Student: What surface does this 72-residue minibinder cover?

Tutor: A patch of strands, loops and helix, mixing hydrophobic and charged side chains, on a TIGR03668 family PPOX class F420-dependent oxidoreductase from unclassified Chloroflexota. All structures and effects here come from a model's assessment of the interface, not from measurement.

Student: The target is: MSPSDDLLQQARVAHLATADPTGRPHVVPVCFAYVDRTIYTPLDLKPKRTSDPRRLRRVRNVLANGRAALVVDHYDEDWSRLSYVFVEGAAALVADAEEERRAVEALKAKYEQYRTVPIVGILRVRAERIVSWP

The starting binder is: MYVSVEDMKKLIYKLANAYVEKNGLSEFQETDARDLADDFVEELQAKSTGGEVKLEDAEKIYQEAMDAFEED

Backbone model:
């Protein structure tokens, strides 16, 4: 397994970047799972009477242009130990039931909290480009 | 009848903050809750003129925010 695959499997937080049609950036921390060169990140804020994840900025941005990027990094005061992985590619809401099931299973395996916190949707990012350092 | 945009913003953020505090949200969920509150505030501002908004529009947006931040 490559060093970039190791960091994507082990890291708990990624920073997901999206932009609206005018180029306005949006960056937030997310949980994620990496499976078959695809990043899956859950949507888990569910107001009772408005359960439309499309109001979330990252969802609106992905629906508008179908692109996202993310970075996972490790900071250390010893700079010889710094590392990161950058991923970018096509993004979408997961629509296929089998893909959604696999993504949910991966997220529950990685994060105990999702055994009780409902997942109301999944964004995916296909890993079209992966860049790592070192 | 018109109401202050700033007053309505405070009410909307108060809903989001109360939701965050009451539900013991994770850092990820707190970020989403505040992002959602910002979305409601942007909607309010889009309907405003001179720092004021029609009461009817404010009530609709506030009701949507209350519904969004209501826990079960």
């Amino acid at each position: 397994m490559s060093p970039s695959d190791d960091l994507l499997q082990q890291a708990r937080v990624a920073h997901l970047a999206t932009a609206d049609p005018t180029g306005r950036p949006h960056v937030v921390p997310v949980c994620f799972a990496y499976v078959d060169r695809t990043i899956y990140t859950p949507l888990d804020l569910k107001p009772k009477r408005t359960s439309d994840p499309r109001r979330l900025r990252r969802v609106r941005n992905v629906l508008a242009n179908g692109r996202a990027a993310l970075v996972v990094d490790h900071y250390d005061e010893d700079w010889s130990r710094l590392s990161y992985v950058f991923v970018e590619g096509a993004a979408a809401l997961v629509a296929d039931a089998e893909e959604e099931r696999r993504a949910v299973e991966a997220l529950k395996a990685k994060y105990e909290q999702y055994r009780t916190v409902p997942i109301v949707g999944i964004l995916r990012v296909r890993a079209e480009r992966i860049v790592s350092w070192p | 009848m018109y109401v202050s945009v700033e007053d309505m913003k405070k009410l909307i953020y108060k809903l989001a903050n109360a939701y965050v505090e009451k539900n013991g949200l994770s850092e990820f969920q707190e970020t989403d809750a505040r992002d959602l509150a910002d979305d409601f505030v942007e909607e309010l501002q889009a309907k405003s003129t001179g720092g004021e908004v029609k009461l009817e529009d404010a009530e609709k947006i506030y009701q949507e925010a209350m519904d969004a931040f209501e826990e079960d």

Would a design with the binder swaps D32A and E42Q bind better?

Tutor: Probably not; it is predicted to fall far short. Binder D32 pairs with target R58 and rests against L45 and L56, while binder E42 pairs with target R24 and R57. Without both acids, no reliable binding arrangement emerges, though either swap could be responsible.

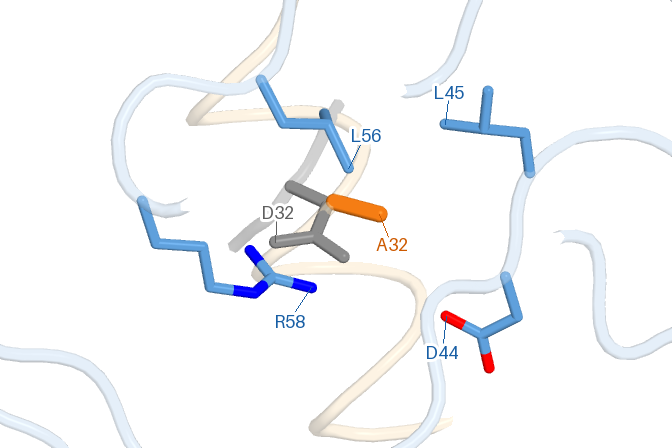
D32A beside target D44, L45, L56 and R58, with the old side chain gray, the new one orange and target residues blue. Each close-up shows one of several predicted models, with close polar atoms joined by dashes; only those that persist from model to model count as bonds in the text.

Student: What does A68S do to affinity?

Tutor: Predicted affinity stays about level. Alanine grazes target K48 and T50; serine settles against T50 without evident benefit.

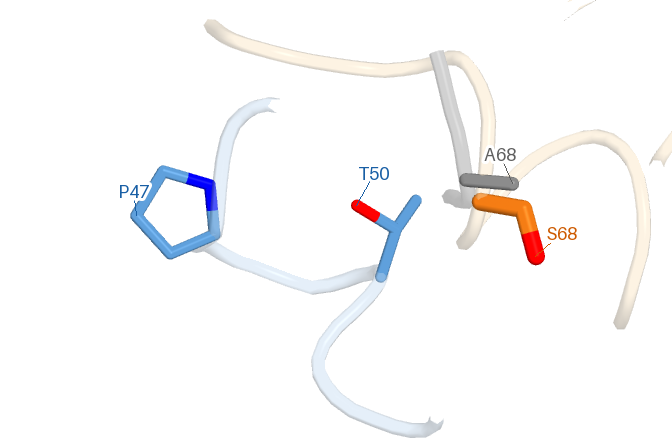
A68S with target P47 and T50.

Student: Do D35G and E64D make the binder stickier?

Tutor: No, about equally sticky in the model. Glycine loses a hydrogen bond to target R57's backbone, and binder positions 39, 43 and 64 lose salt bridges to target R55. These links seem dispensable here.

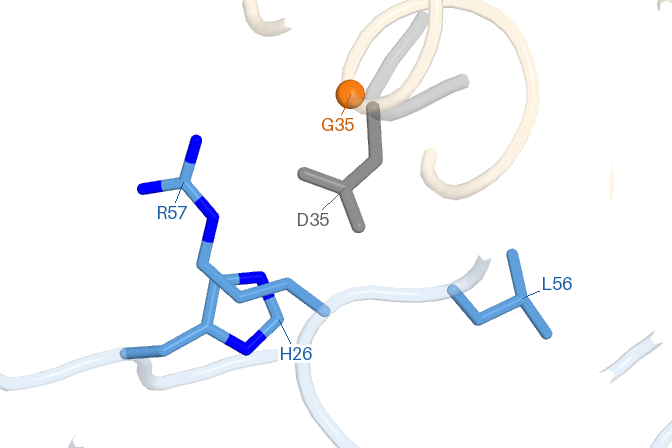
D35G with target H26, L56 and R57.

Student: What happens to binding with D32L and L36Q?

Tutor: Predicted binding drops sharply, with no dependable placement. Leucine cannot keep the salt bridge to target R58, and glutamine puts a polar group where leucine touched target R55. Both designs lacking binder D32 fare badly, implicating it without isolating it.

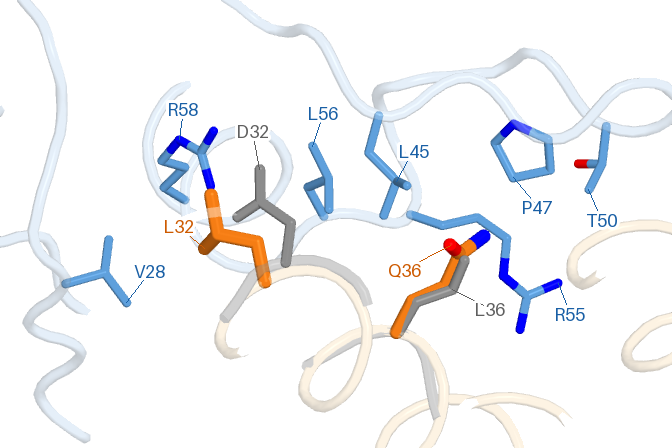
D32L and L36Q, overlaid on the earlier design's pose, near target L45, R55, L56 and R58.

Student: Would Q29M beat the current lead?

Tutor: Probably not; they are predicted to be even. Methionine lies against target D44 and V117, which glutamine only brushes, but binder D39 loses its pairing with target R55.

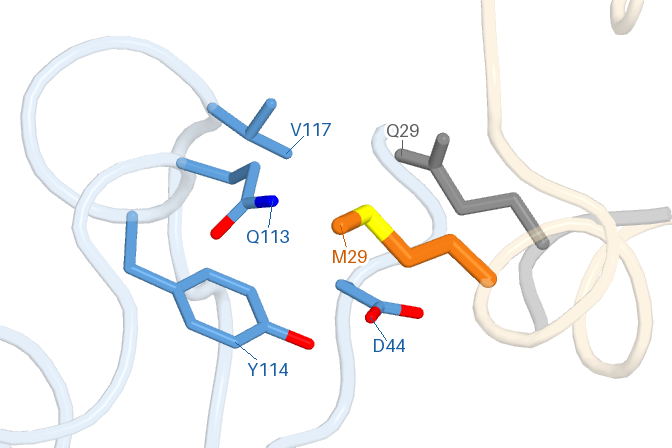
Q29M with target D44 and V117.

Student: How does E64Q affect affinity?

Tutor: Computed affinity is essentially unchanged. The neutral amide gives up the salt bridge to target R55, perhaps affordable because other binder acids sit nearby.

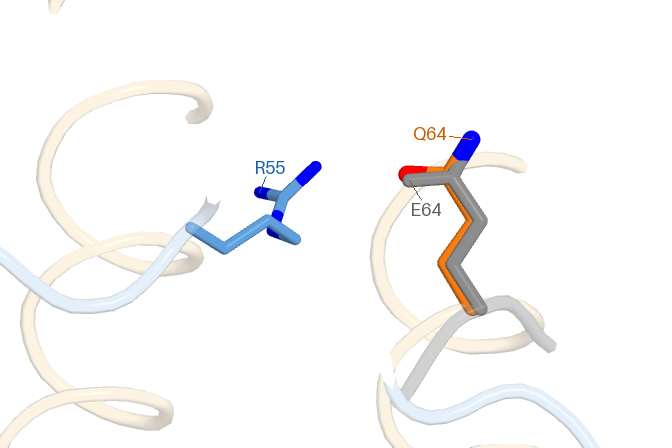
E64Q with target R55.

Student: Is E70R stickier?

Tutor: No, the prediction is about the same. This loop glutamate only skims target K48 and R49. Arginine puts a like charge near R49, apparently tolerable at such a loose edge.

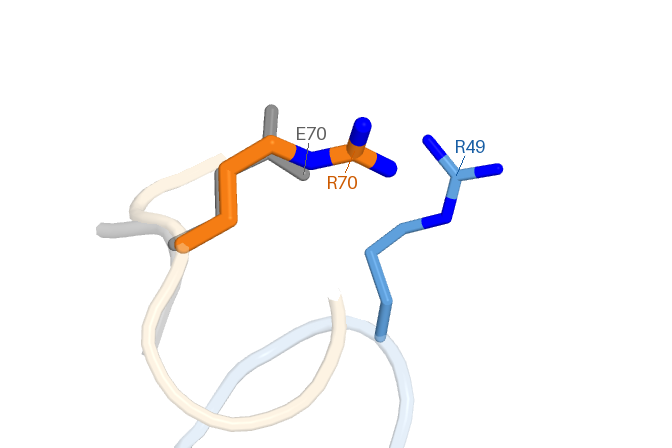
E70R with target R49.

Student: Suppose I introduce L36Y and D72N?

Tutor: Predicted binding increases, making this the current lead. On the binder's second helix, leucine touches target R55; tyrosine also reaches P47 and L56 and hydrogen-bonds to L45's backbone. The terminal asparagine loses a salt bridge to target K48. Tyrosine's ring and hydroxyl plausibly explain the gain, but the swaps come together.

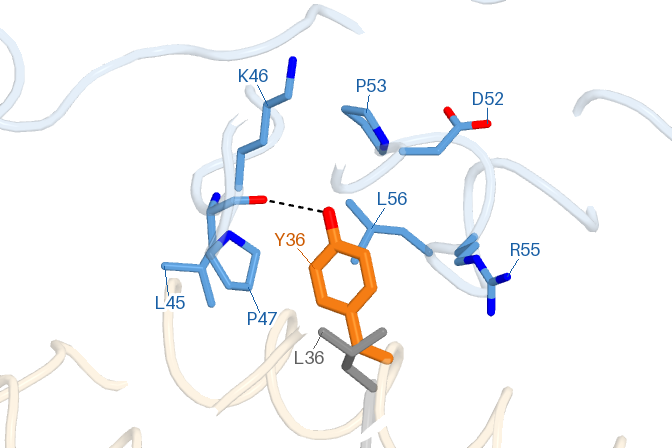
L36Y with target L45, P47, R55 and L56.

Student: Would adding A68M beat that design?

Tutor: Most likely, yes, by a large predicted margin, so it is carried forward. Alanine, on the binder's third helix, scarcely reaches target P47 and K48. Methionine lies against P47 and forms a backbone hydrogen bond with K48, while binder Y36 gains contact with target L45. The longer nonpolar chain seems to fill space beside this target loop.

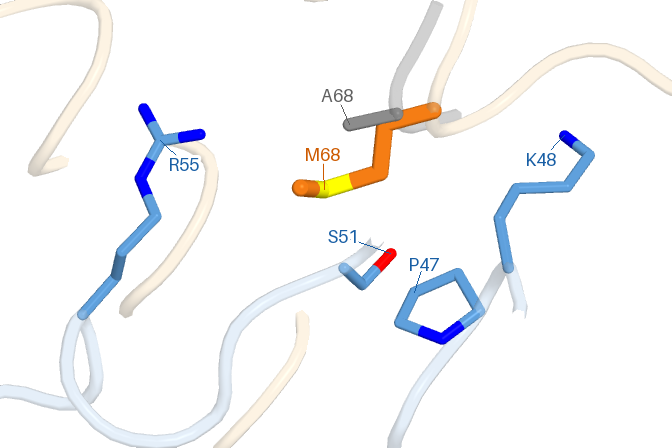
A68M with target P47 and K48.

Student: What do T31I and Y36S do to affinity?

Tutor: They lower predicted affinity. Isoleucine adds target P29 to threonine's contact with V28. Serine, however, loses tyrosine's hydrogen bond and close fit against target L45, P47, R55 and L56, which may outweigh that addition.

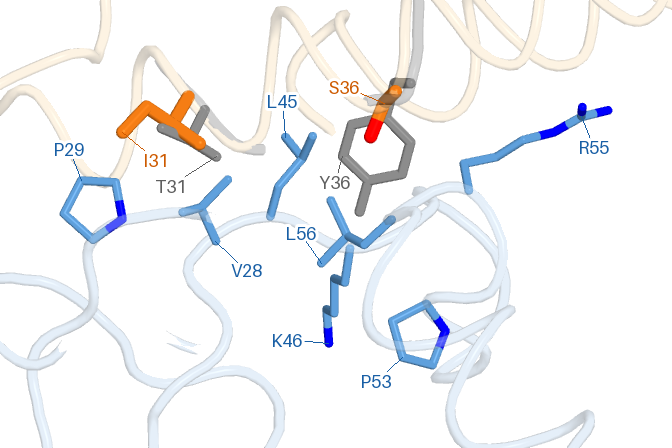
Y36S and T31I with target V28, P29, L45, R55 and L56.

Student: Does F40Y make it stickier?

Tutor: No, modelled binding is similar. Phenylalanine leans on target R55, whereas tyrosine finds no lasting partner, suggesting that contact contributes little.

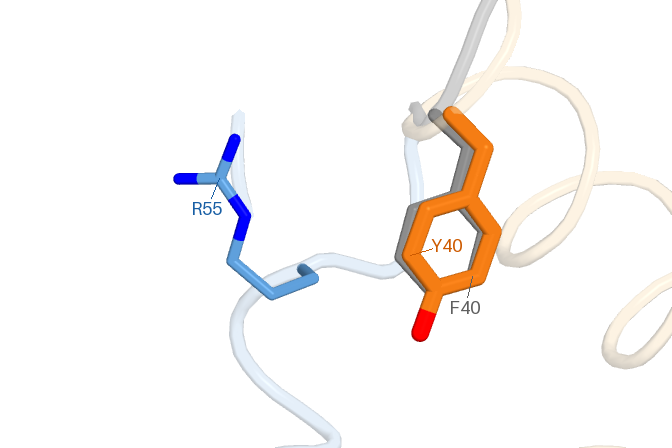
F40Y with target R55.

Student: What happens with Y36R and D39W?

Tutor: Expected binding falls steeply, and no convincing complex forms. Tyrosine's fit around target L45 and P47 goes, as do aspartate's salt bridges to target R55 and R60. Added positive charge and bulk near those arginines could both hurt.

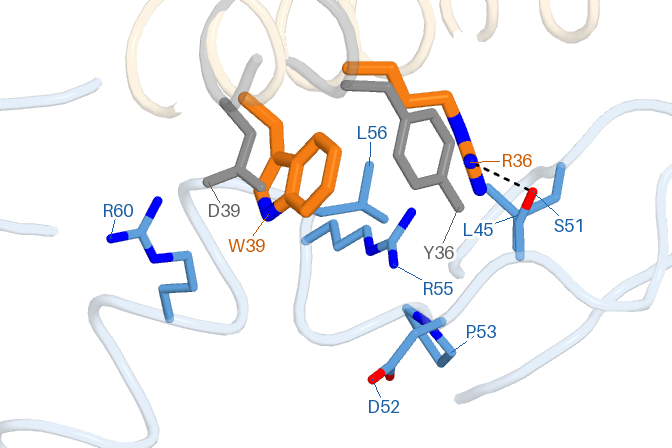
Y36R and D39W with target L45, R55, L56 and R60.

Student: Would S26N with D39S outdo the current lead?

Tutor: Most likely, yes; predicted binding improves, and both swaps are kept. Binder position 26 goes from no stable contact to grazing target V117. Binder S39 trades aspartate's salt bridges for a hydrogen bond to target R55, which pairs with binder E43 again. Neither swap can be credited alone.

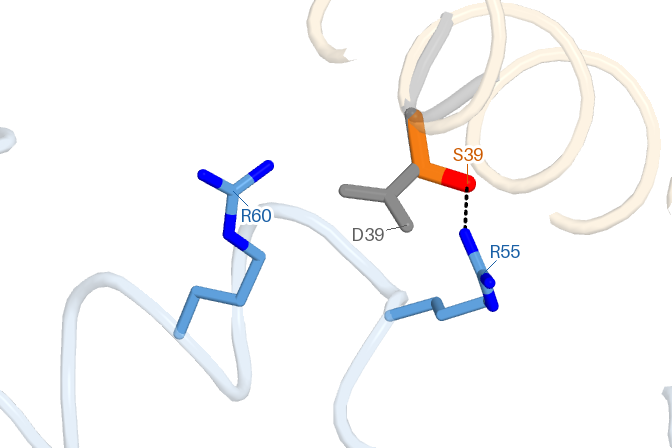
D39S with target R55 and R60.

Student: How do F28D and D67P affect affinity?

Tutor: They greatly lower it in the prediction, leaving the binder's placement uncertain. Binder F28 covers target P29, V30, C31 and D44, a largely nonpolar patch whose acid could repel aspartate. Binder D67 makes a backbone hydrogen bond to target K48, and proline may distort its helix. Either could do the damage.

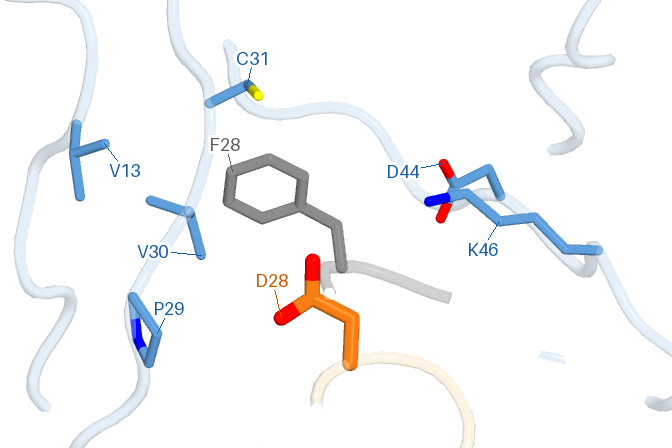
F28D with target P29, V30, C31 and D44.

Student: Is it stickier with E43Q and F69W?

Tutor: No, less sticky by prediction. Glutamine loses the salt bridge to target R55. Tryptophan reaches target P47, where phenylalanine only brushed K48, but binder Y19, Q29 and Y36 lose packing on target P47 or L45. The larger ring may crowd them.

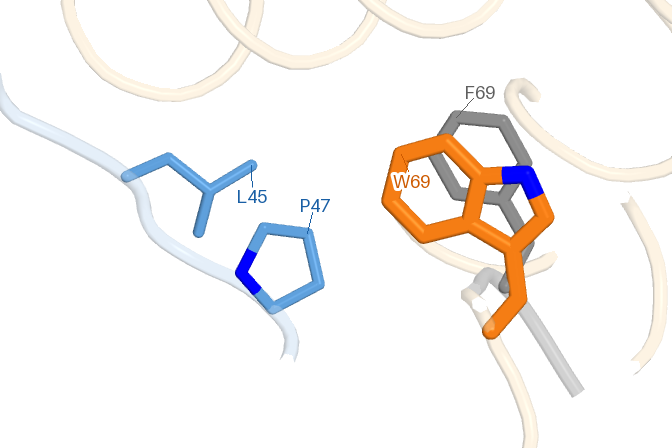
F69W with target L45 and P47.

Student: And if I introduce N26Y?

Tutor: Computed binding decreases greatly. Asparagine only grazes target V117 and tyrosine holds no contact, so direct contacts don't explain it. Binder Y19 and L25 lose their hold on target L45, hinting that the binder's loop shifts.

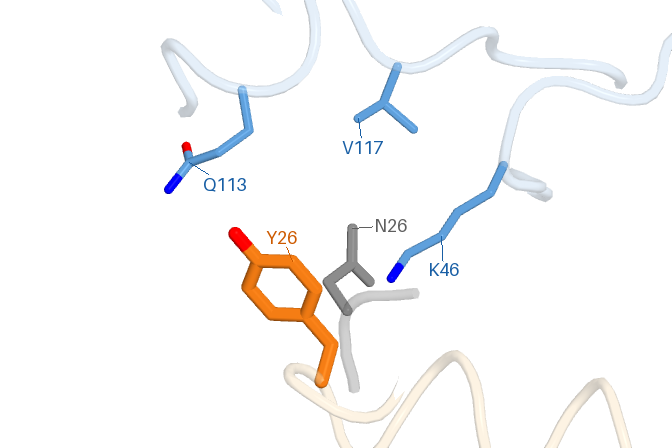
N26Y with target K46, Q113 and V117.

Student: Would D35N with E43D beat the current lead?

Tutor: Probably not; the model puts them level. Asparagine keeps aspartate's contacts with target L56 and R57's backbone, though not its hydrogen bond to H26. The shorter acid at binder position 43 still pairs with target R55.

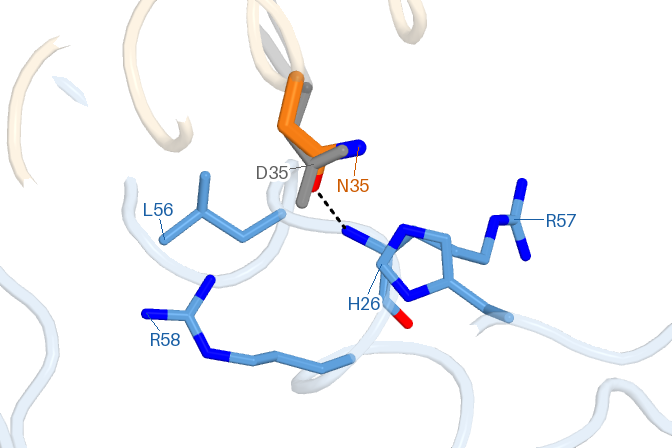
D35N with target H26, L56 and R57.

Student: Which design comes out best overall?

Tutor: The one carrying S26N, L36Y, D39S, A68M and D72N, predicted to bind far better than the start, with a confidently modelled interface: MYVSVEDMKKLIYKLANAYVEKNGLNEFQETDARDYADSFVEELQAKSTGGEVKLEDAEKIYQEAMDMFEEN

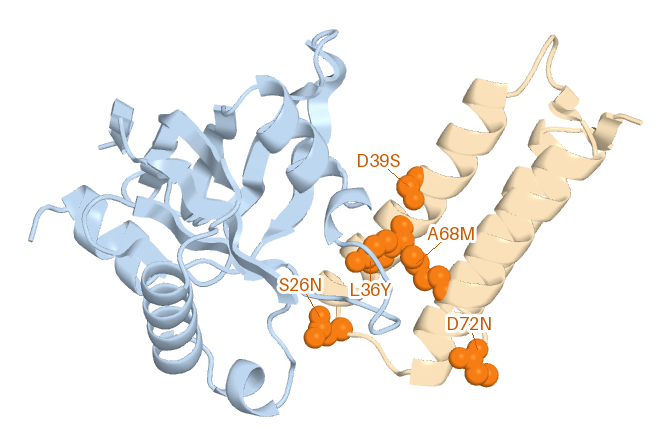
The final complex, with the target pale blue, the binder pale orange and side chains that differ from the start as orange spheres.

Student: So what does this target want from a binder?

Tutor: The predictions favor nonpolar packing around target L45 and P47. Binder M68 is the clearest case, since serine there gains nothing. Binder Y36 appears to supply both a ring and a hydrogen bond, supported by Y19 and L25. Paired swaps also point to an aromatic side chain at binder position 28, over target P29, V30 and C31, and an acid at binder position 32, facing target R58.

Other salt bridges look more negotiable: a small polar residue suits binder position 39, and position 64 needs no charge. The predictions argue against tyrosine at binder position 26 and, less directly, against removing D32, charging position 28, shrinking or charging position 36, proline at 67, and tryptophan at 39 or 69.